Interviewer: The target is a type 11 methyltransferase from Bacteroidota, with this sequence: MKTVEIFKTDVRDEKNACKIIKFLLAKYNNVYKINFDLEDEDNILRVEANRTEIKIRDIIQTVVGLGYRCERIK

The starting binder is this nanobody: QVQLQESGGGLVQPGGSLRLSCAASGTIVSRHPMGWYRQAPGKERELVASILPDGIAFYAESVEGRFTISRDNVKNTLYLQMNSLKPEDTAMYYCRDLFTGSWGQGTQVTVSS

Here is the predicted structure of the unmutated complex.
């Protein structure tokens, strides 16, 4: 079963978005599909998992620990 | 109520070392992302270092290899070990609970010959 979580962020450029993606993939052993939509006014972080729980609190804590704002969108 | 109290700042010569401490109450330093920020005169506050609940740490490029963030979960205290200090490290240093957004009062670090 595939699940998707969407987060509003203040990540504004592709360089930083790339660094965050690389870090999250490494932290979670590449089990998620992760991308940013920086053309969206909310600078959307999208995380997709197949047959694995998305650790929403851990993702938020990681992104804020890198110095960004991060908020789950329903 | 989260309270964060920094200490350990002072005047030090270039190349010297200092260790900052942040005693926390109303929060558990091992359960939230915790960080050190600094603000030099005329500049915005910047994140210097942070540590996640799982122990992974991040550093600003300007301090990597010189500064080390750590914590003592028994004392509920966050630390910043600052080595090889430079004049550009002169700033007010703040402890922050990055999850709650709570700030400490700050401790001054001055690096001058």

Everything said here about structures and binding comes from computed predictions, not measurements.

What does tryptophan do in place of the binder's Pro53, in CDR2?

Designer: The proline only grazes the target's Gln61. The substitution is expected to reduce affinity sharply, and no reliable binding pose emerges. The loop may depend on proline's compact, rigid ring.

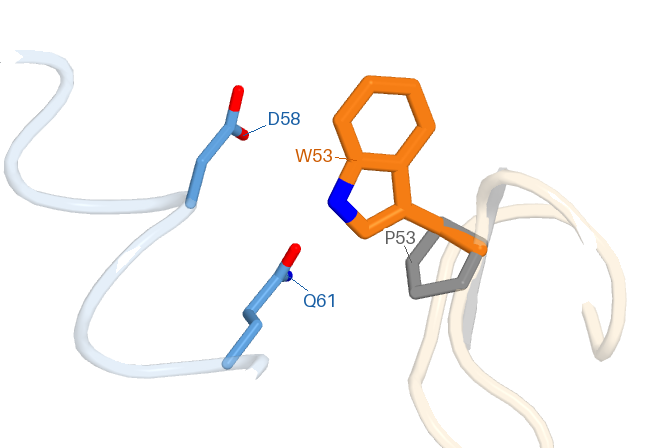
Tryptophan (orange) in place of Pro53 (gray), with the target's Asp58 and Gln61 (blue). These views use one predicted model apiece and draw its polar contacts as dashes; the text follows the consensus of the predictions, so the two can differ.

Interviewer: What about histidine in place of Pro33 in CDR1, serine in place of Pro53 and glutamate in place of Leu98 in CDR3?

Designer: Pro33 rests against the target's Gln61, Pro53 brushes it, and Leu98 skims the target's Val64 and Gly65. This candidate is predicted to be strongly deleterious. It has no convincing pose, and no single substitution can be blamed.

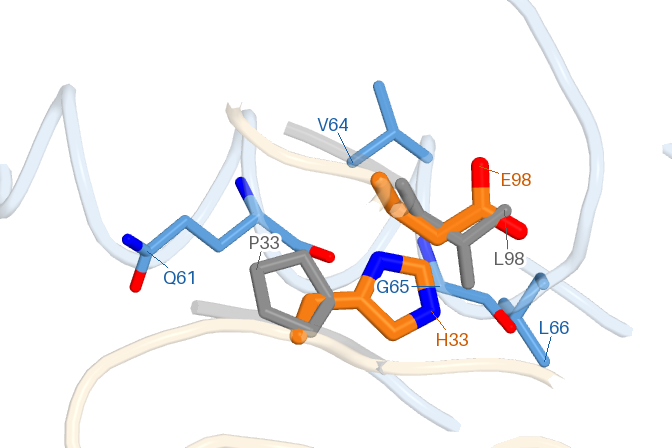
Histidine and glutamate in place of Pro33 and Leu98, with the target's Gln61, Val64 and Gly65.

Interviewer: And lysine alone in place of Leu98?

Designer: That leucine only just reaches the target's Val64 and Gly65. Lysine is expected to reduce affinity greatly, leaving the pose uncertain. A long, charged side chain probably suits this nonpolar patch poorly.

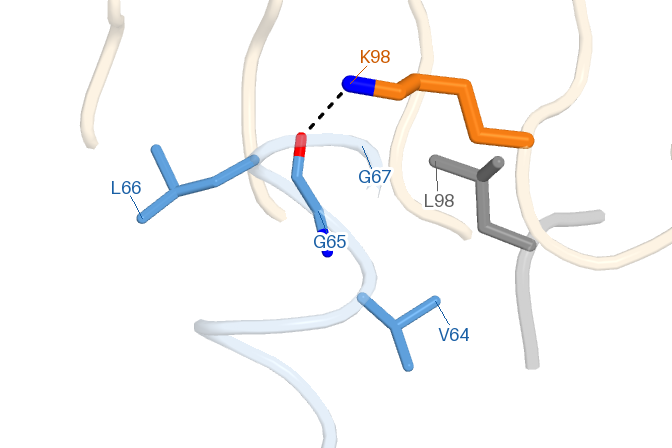
Lysine in place of Leu98, with the target's Val64 through Gly67.

Interviewer: How about phenylalanine in place of Leu52, asparagine in place of Phe58 and glycine in place of Leu98?

Designer: In CDR2, Leu52 lies against the target's Thr62, and Phe58 against its Phe23 and Leu66. Leu98 skims its Val64 and Gly65. The combination is predicted to be highly deleterious, with no dependable pose. Losing the aromatic ring of Phe58 is a plausible cause, though it isn't isolated.

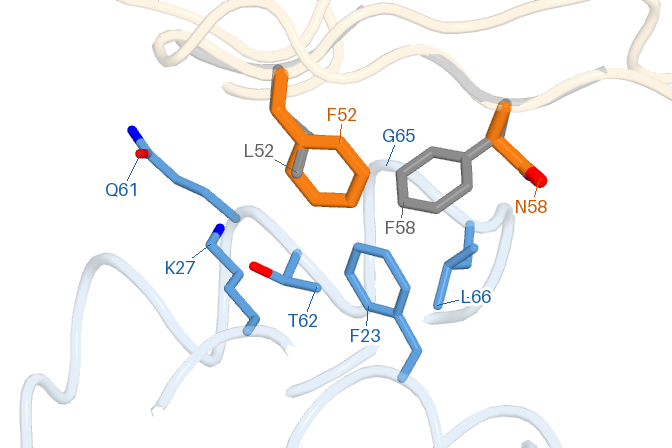
Phenylalanine and asparagine in place of Leu52 and Phe58, with the target's Phe23, Thr62 and Leu66.

Interviewer: What happens with asparagine in place of Asp54, in CDR2?

Designer: The aspartate forms a salt bridge with the target's Lys27. Asparagine is expected to reduce affinity severely, and the binder finds no clear pose. The two side chains are similar in size, so the negative charge is probably what matters.

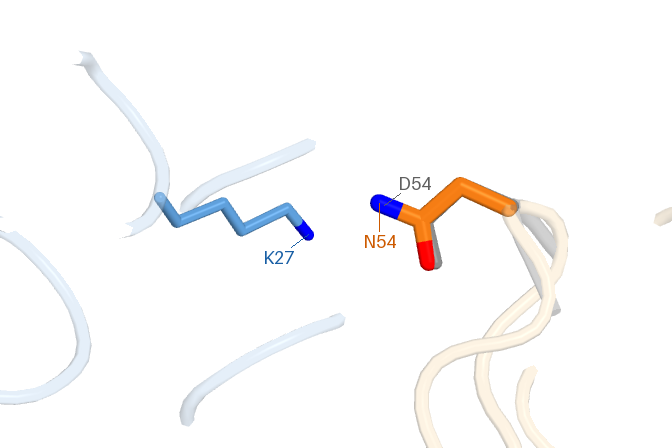
Asparagine in place of Asp54, with the target's Lys27.

Interviewer: And glutamate in place of Arg31, asparagine in place of His32 and methionine in place of Phe99?

Designer: In CDR1, Arg31 makes a backbone hydrogen bond to the target's Gln61, and His32 brushes its Arg57 and Gln61. Phe99, in CDR3, leans on that same glutamine. This candidate is predicted to be beneficial and becomes the parent for further substitutions.

Met99 lies against the target's Ile60, while Glu31 and Asn32 make only light contact. The binder's Ser50, Pro53 and Leu98 now nestle against the target's Gly65, Gln61 and Val64, respectively. Flexible methionine may let the loops sit closer, but the credit belongs to the set.

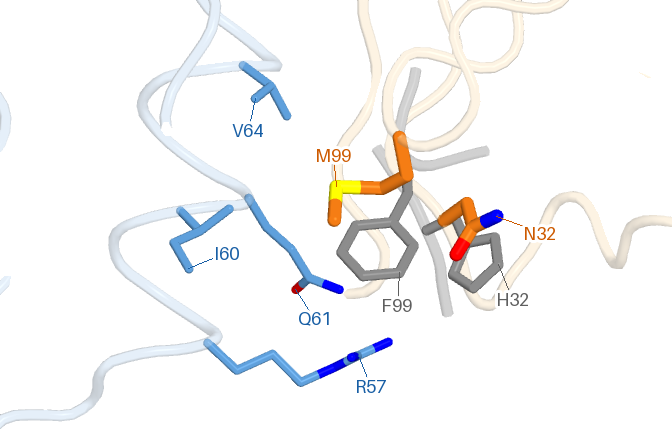
Methionine and asparagine in place of Phe99 and His32, with the target's Arg57, Ile60 and Gln61.

Interviewer: What does valine do in place of Pro33?

Designer: In this parent, the proline sits against the target's Gln61 and Val64. Valine is expected to enhance affinity and is carried forward. It packs only against Gln61, so the contacts don't explain the gain. Freeing the backbone from proline's ring may help.

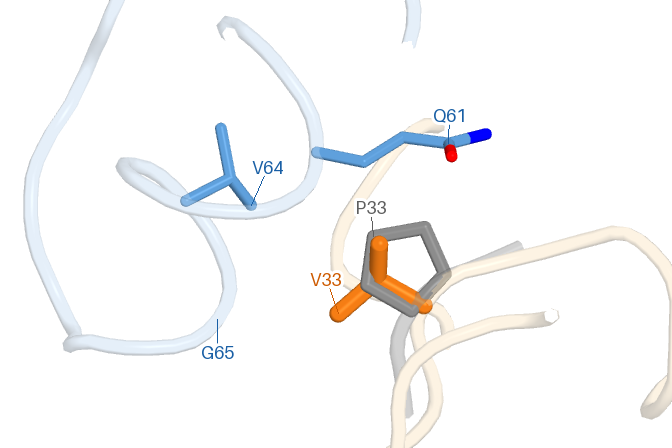
Valine in place of Pro33, with the target's Gln61, Val64 and Gly65.

Interviewer: How about isoleucine in place of Asp54, threonine in place of Phe58 and arginine in place of Met99?

Designer: Asp54 pairs with the target's Lys27, Phe58 covers its Phe23, Gly65 and Leu66, and Met99 now meets its Gln61 and Val64. Together, the substitutions are predicted to be strongly deleterious. No credible pose remains, perhaps because the salt bridge and aromatic packing go at once.

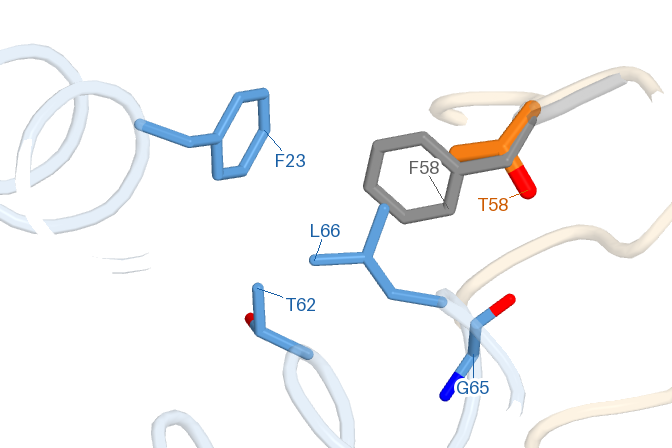
Threonine in place of Phe58, with the target's Phe23, Gly65 and Leu66.

Interviewer: And glutamine in place of Asn32, leucine in place of Val33 and methionine in place of Leu98?

Designer: Asn32 grazes the target's Arg57, while Val33 and Leu98 rest on its Gln61 and Val64, respectively. This set is expected to reduce affinity greatly, with no settled pose. Each new side chain is longer, so crowding is possible.

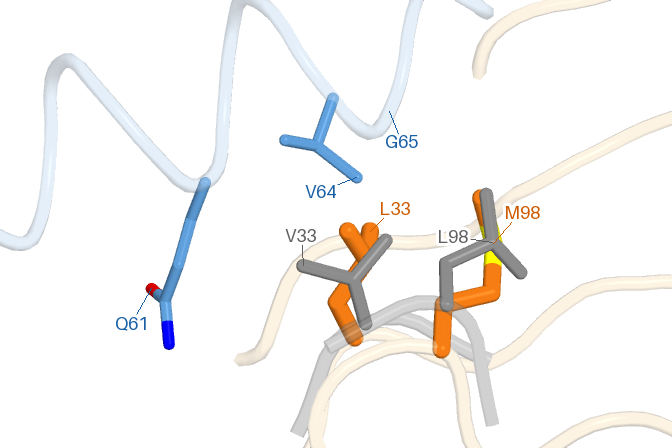
Leucine and methionine in place of Val33 and Leu98, with the target's Gln61, Val64 and Gly65.

Interviewer: What about threonine in place of Pro53?

Designer: The proline lies against the target's Gln61. Threonine is predicted to be deleterious. It keeps that packing and adds a hydrogen bond to Gln61, but the binder's Ile56 loses contact with the target's Phe23. The new bond may not make up for a less rigid loop.

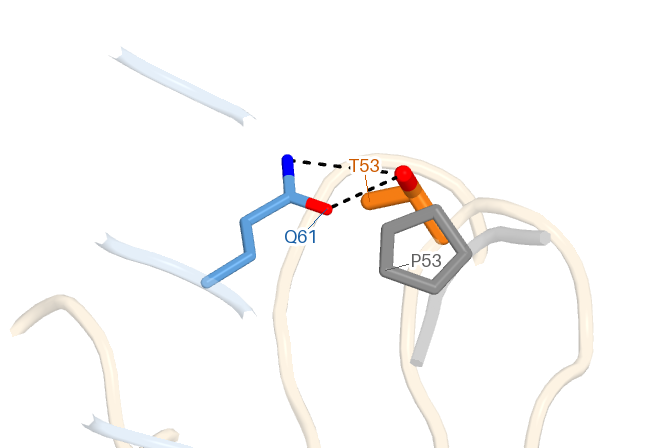
Threonine in place of Pro53, with the target's Gln61.

Interviewer: And glutamate in place of Asp54?

Designer: The aspartate pairs with the target's Lys27. The substitution is predicted to be neutral, so the parent stays. The salt bridge survives, although the binder's Ile56 again leaves the target's Phe23. Charge seems to matter more than length here.

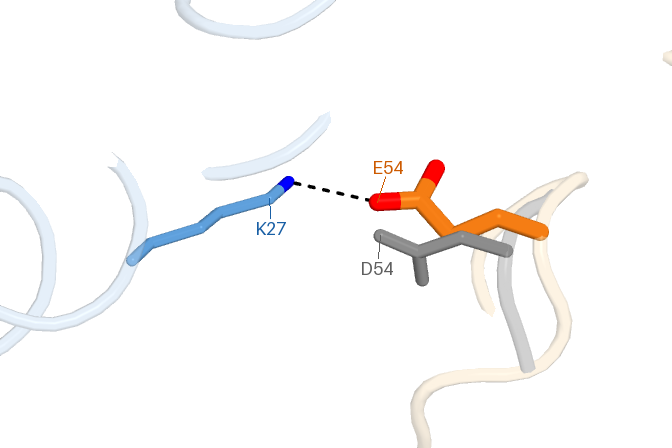
Glutamate in place of Asp54, with the target's Lys27.

Interviewer: What do tyrosines in place of Leu52 and Asp54 do, with tryptophan in place of Phe58?

Designer: Leu52 meets the target's Thr62, Asp54 its Lys27, and Phe58 its Phe23, Gly65 and Leu66. The candidate is expected to reduce affinity sharply and has no trustworthy pose. Added bulk, lost charge or both could be responsible.

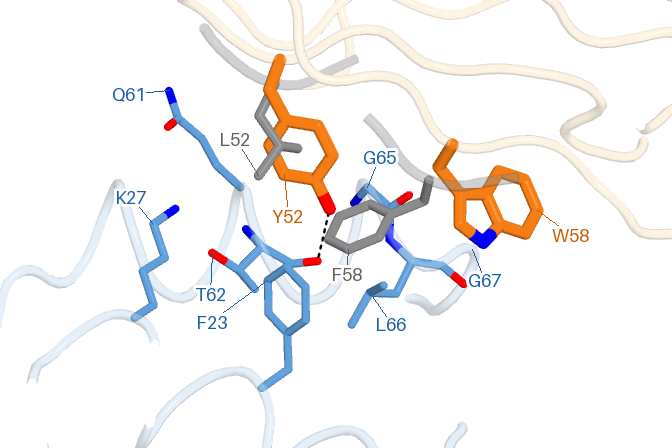
Tyrosine and tryptophan in place of Leu52 and Phe58, with the target's Phe23, Thr62 and Leu66.

Interviewer: And tryptophan in place of Asp54, tyrosine in place of Phe58 and aspartate in place of Leu98?

Designer: Asp54 and Phe58 have those same partners, and Leu98 rests on the target's Val64. This too is predicted to be highly deleterious, with the pose unresolved. Removing the salt bridge and putting a charge beside Val64 are both likely costs, so the tyrosine can't be judged separately.

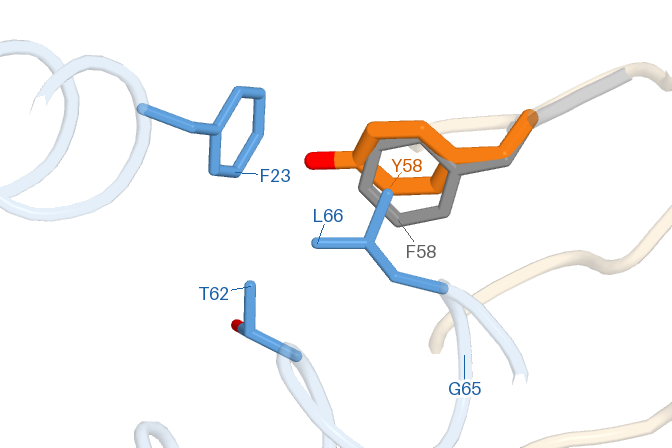
Tyrosine in place of Phe58, with the target's Phe23, Gly65 and Leu66.

Interviewer: What about glycine alone in place of Leu98?

Designer: The leucine sits against the target's Val64. Glycine is expected to enhance affinity, and this candidate becomes the parent. Gly98 hardly reaches Val64, but the binder's Val33, Leu52 and Met99 gain packing against the target's Val64, Gln61 and Arg57, respectively. Removing a side chain may let its neighbors close in. That suggests the earlier glycine-containing candidate suffered from its CDR2 substitutions, though its parent was different.

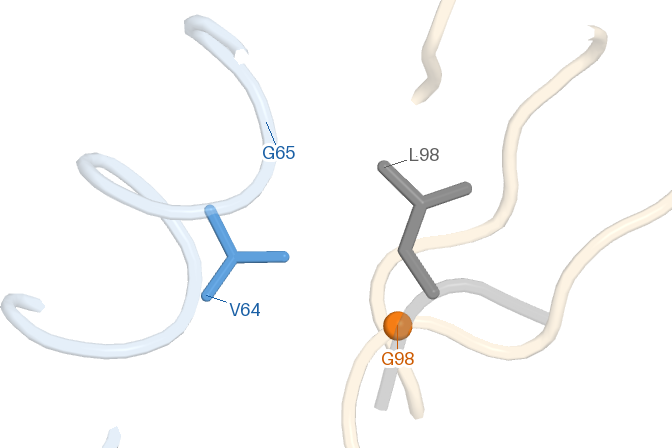
Glycine in place of Leu98, with the target's Val64 and Gly65.

Interviewer: And threonine in place of the binder's Ala57, in CDR2?

Designer: The alanine has no consistent contact with the target. Threonine is predicted to be neutral and isn't kept. It finds no steady partner either, which probably explains the indifference.

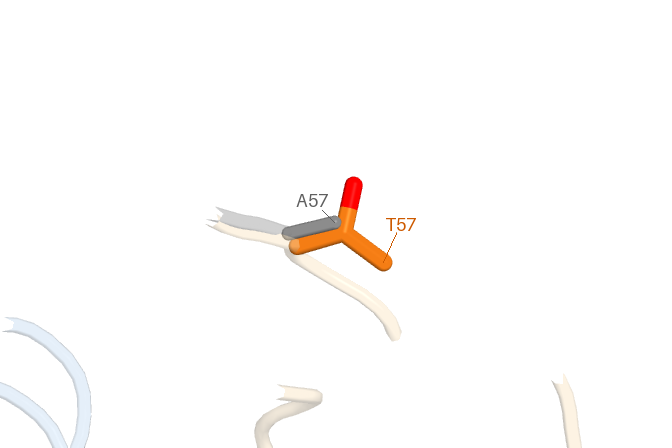
Threonine in place of the binder's Ala57, with no target residue near enough to show.

Interviewer: How does glutamate in place of Asp54 fare in this parent?

Designer: The aspartate still pairs with the target's Lys27. Affinity is expected to stay about the same, and aspartate remains. Glutamate preserves the bridge, apparently the main requirement, though it also comes close to the like charge of the target's Asp58.

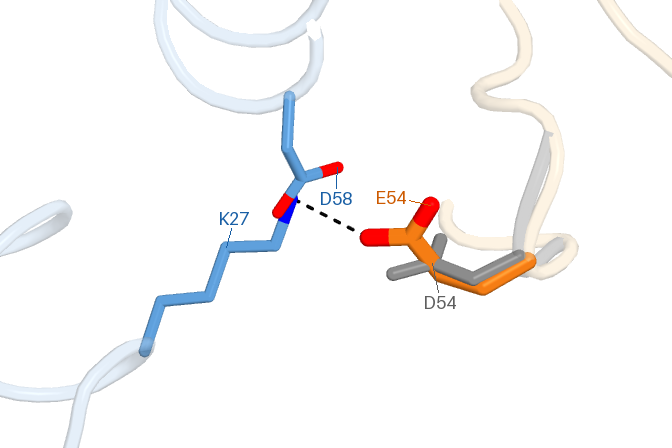
Glutamate in place of Asp54, with the target's Lys27 and Asp58.

Interviewer: What about aspartate in place of Gly101, in CDR3?

Designer: The glycine makes no lasting contact with the target. This substitution is predicted to be neutral and isn't adopted. The aspartate makes none either, so its charge probably lies outside the interface.

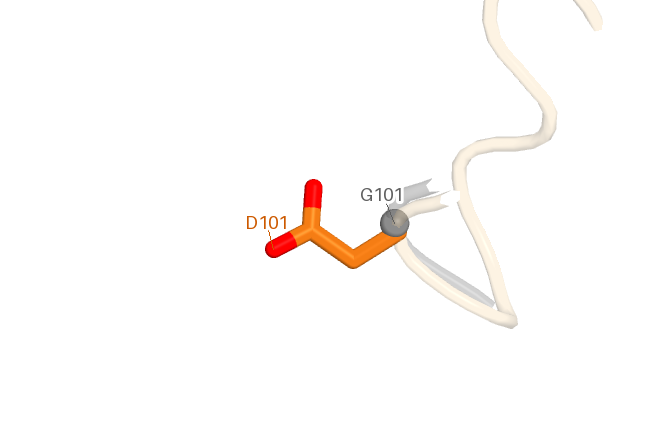
Aspartate in place of Gly101, with no target residue near enough to show.

Interviewer: And tyrosine in place of Val33?

Designer: The valine makes a backbone hydrogen bond to the target's Gln61 and fits against Gln61 and Val64. Tyrosine is predicted to be strongly deleterious. The binder takes a different pose, with the ring on the target's Thr62, Gly65 and Leu66. The original space is probably too small for it.

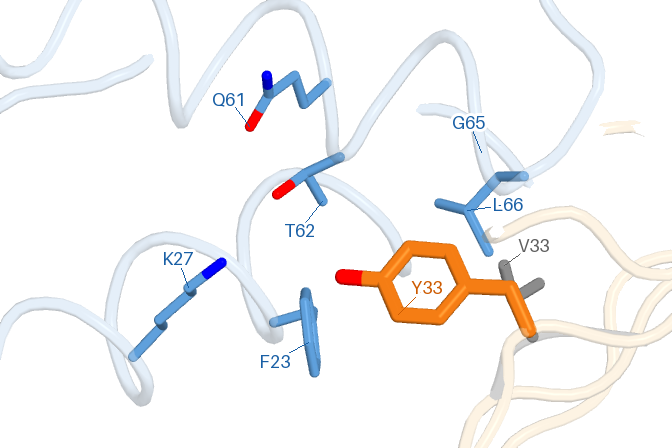
Tyrosine in place of Val33, with the target's Gln61, Thr62, Gly65 and Leu66.

Interviewer: What does asparagine do in place of Glu31?

Designer: The glutamate now makes backbone hydrogen bonds to the target's Arg57 and Gln61. Asparagine is expected to reduce affinity greatly. The pose changes, and Asn31 has no steady partner. Backbone contacts alone don't explain why the side chain matters so much.

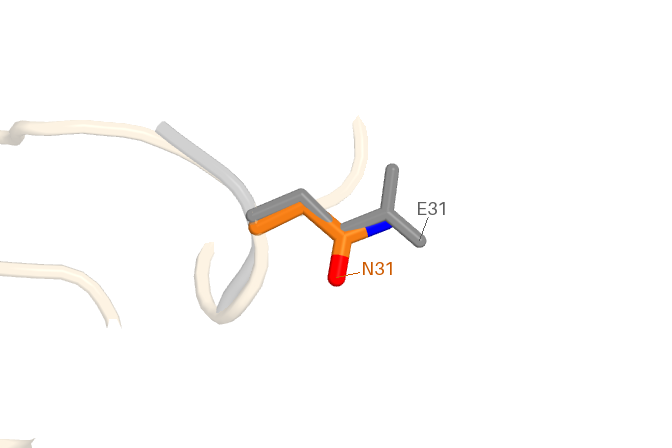
Asparagine in place of Glu31, with no target residue near enough to show.

Interviewer: Which candidate is best overall?

Designer: The one carrying Glu31, Asn32, Val33, Gly98 and Met99. Together these substitutions are expected to enhance affinity greatly over the start, and the interface is predicted with confidence. Its sequence is: QVQLQESGGGLVQPGGSLRLSCAASGTIVSENVMGWYRQAPGKERELVASILPDGIAFYAESVEGRFTISRDNVKNTLYLQMNSLKPEDTAMYYCRDGMTGSWGQGTQVTVSS

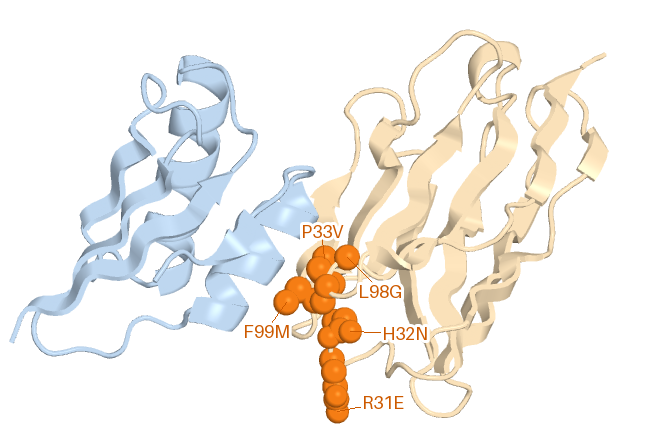
The final complex, with the target pale blue, the binder pale orange and side chains that differ from the start as orange spheres.

Interviewer: What does this target want from a binder?

Designer: The predictions favor a close fit along the target's helical stretch from Arg57 to Leu66. In CDR1, Glu31 and Val33 make backbone hydrogen bonds to its Gln61, and Glu31 and Asn32 bond to its Arg57. Binder position 33 suits a small, branched side chain. In CDR3, tiny Gly98 seems to leave room, while flexible Met99 lies across the target's Arg57, Ile60 and Gln61.

In CDR2, they favor an acid at position 54 for the target's Lys27, and rigid Pro53 against its Gln61. Small, polar Ser50 hydrogen-bonds to the backbone of the target's Gly65. Nonpolar Leu52 covers the target's Gln61 and Thr62, and aromatic Phe58 its Phe23, Gly65 and Leu66, though neither is varied alone.

In the binder, the predictions argue against losing the charge at 54, replacing Pro53, adding a bulky ring at 33, or putting lysine at 98 or asparagine at 31.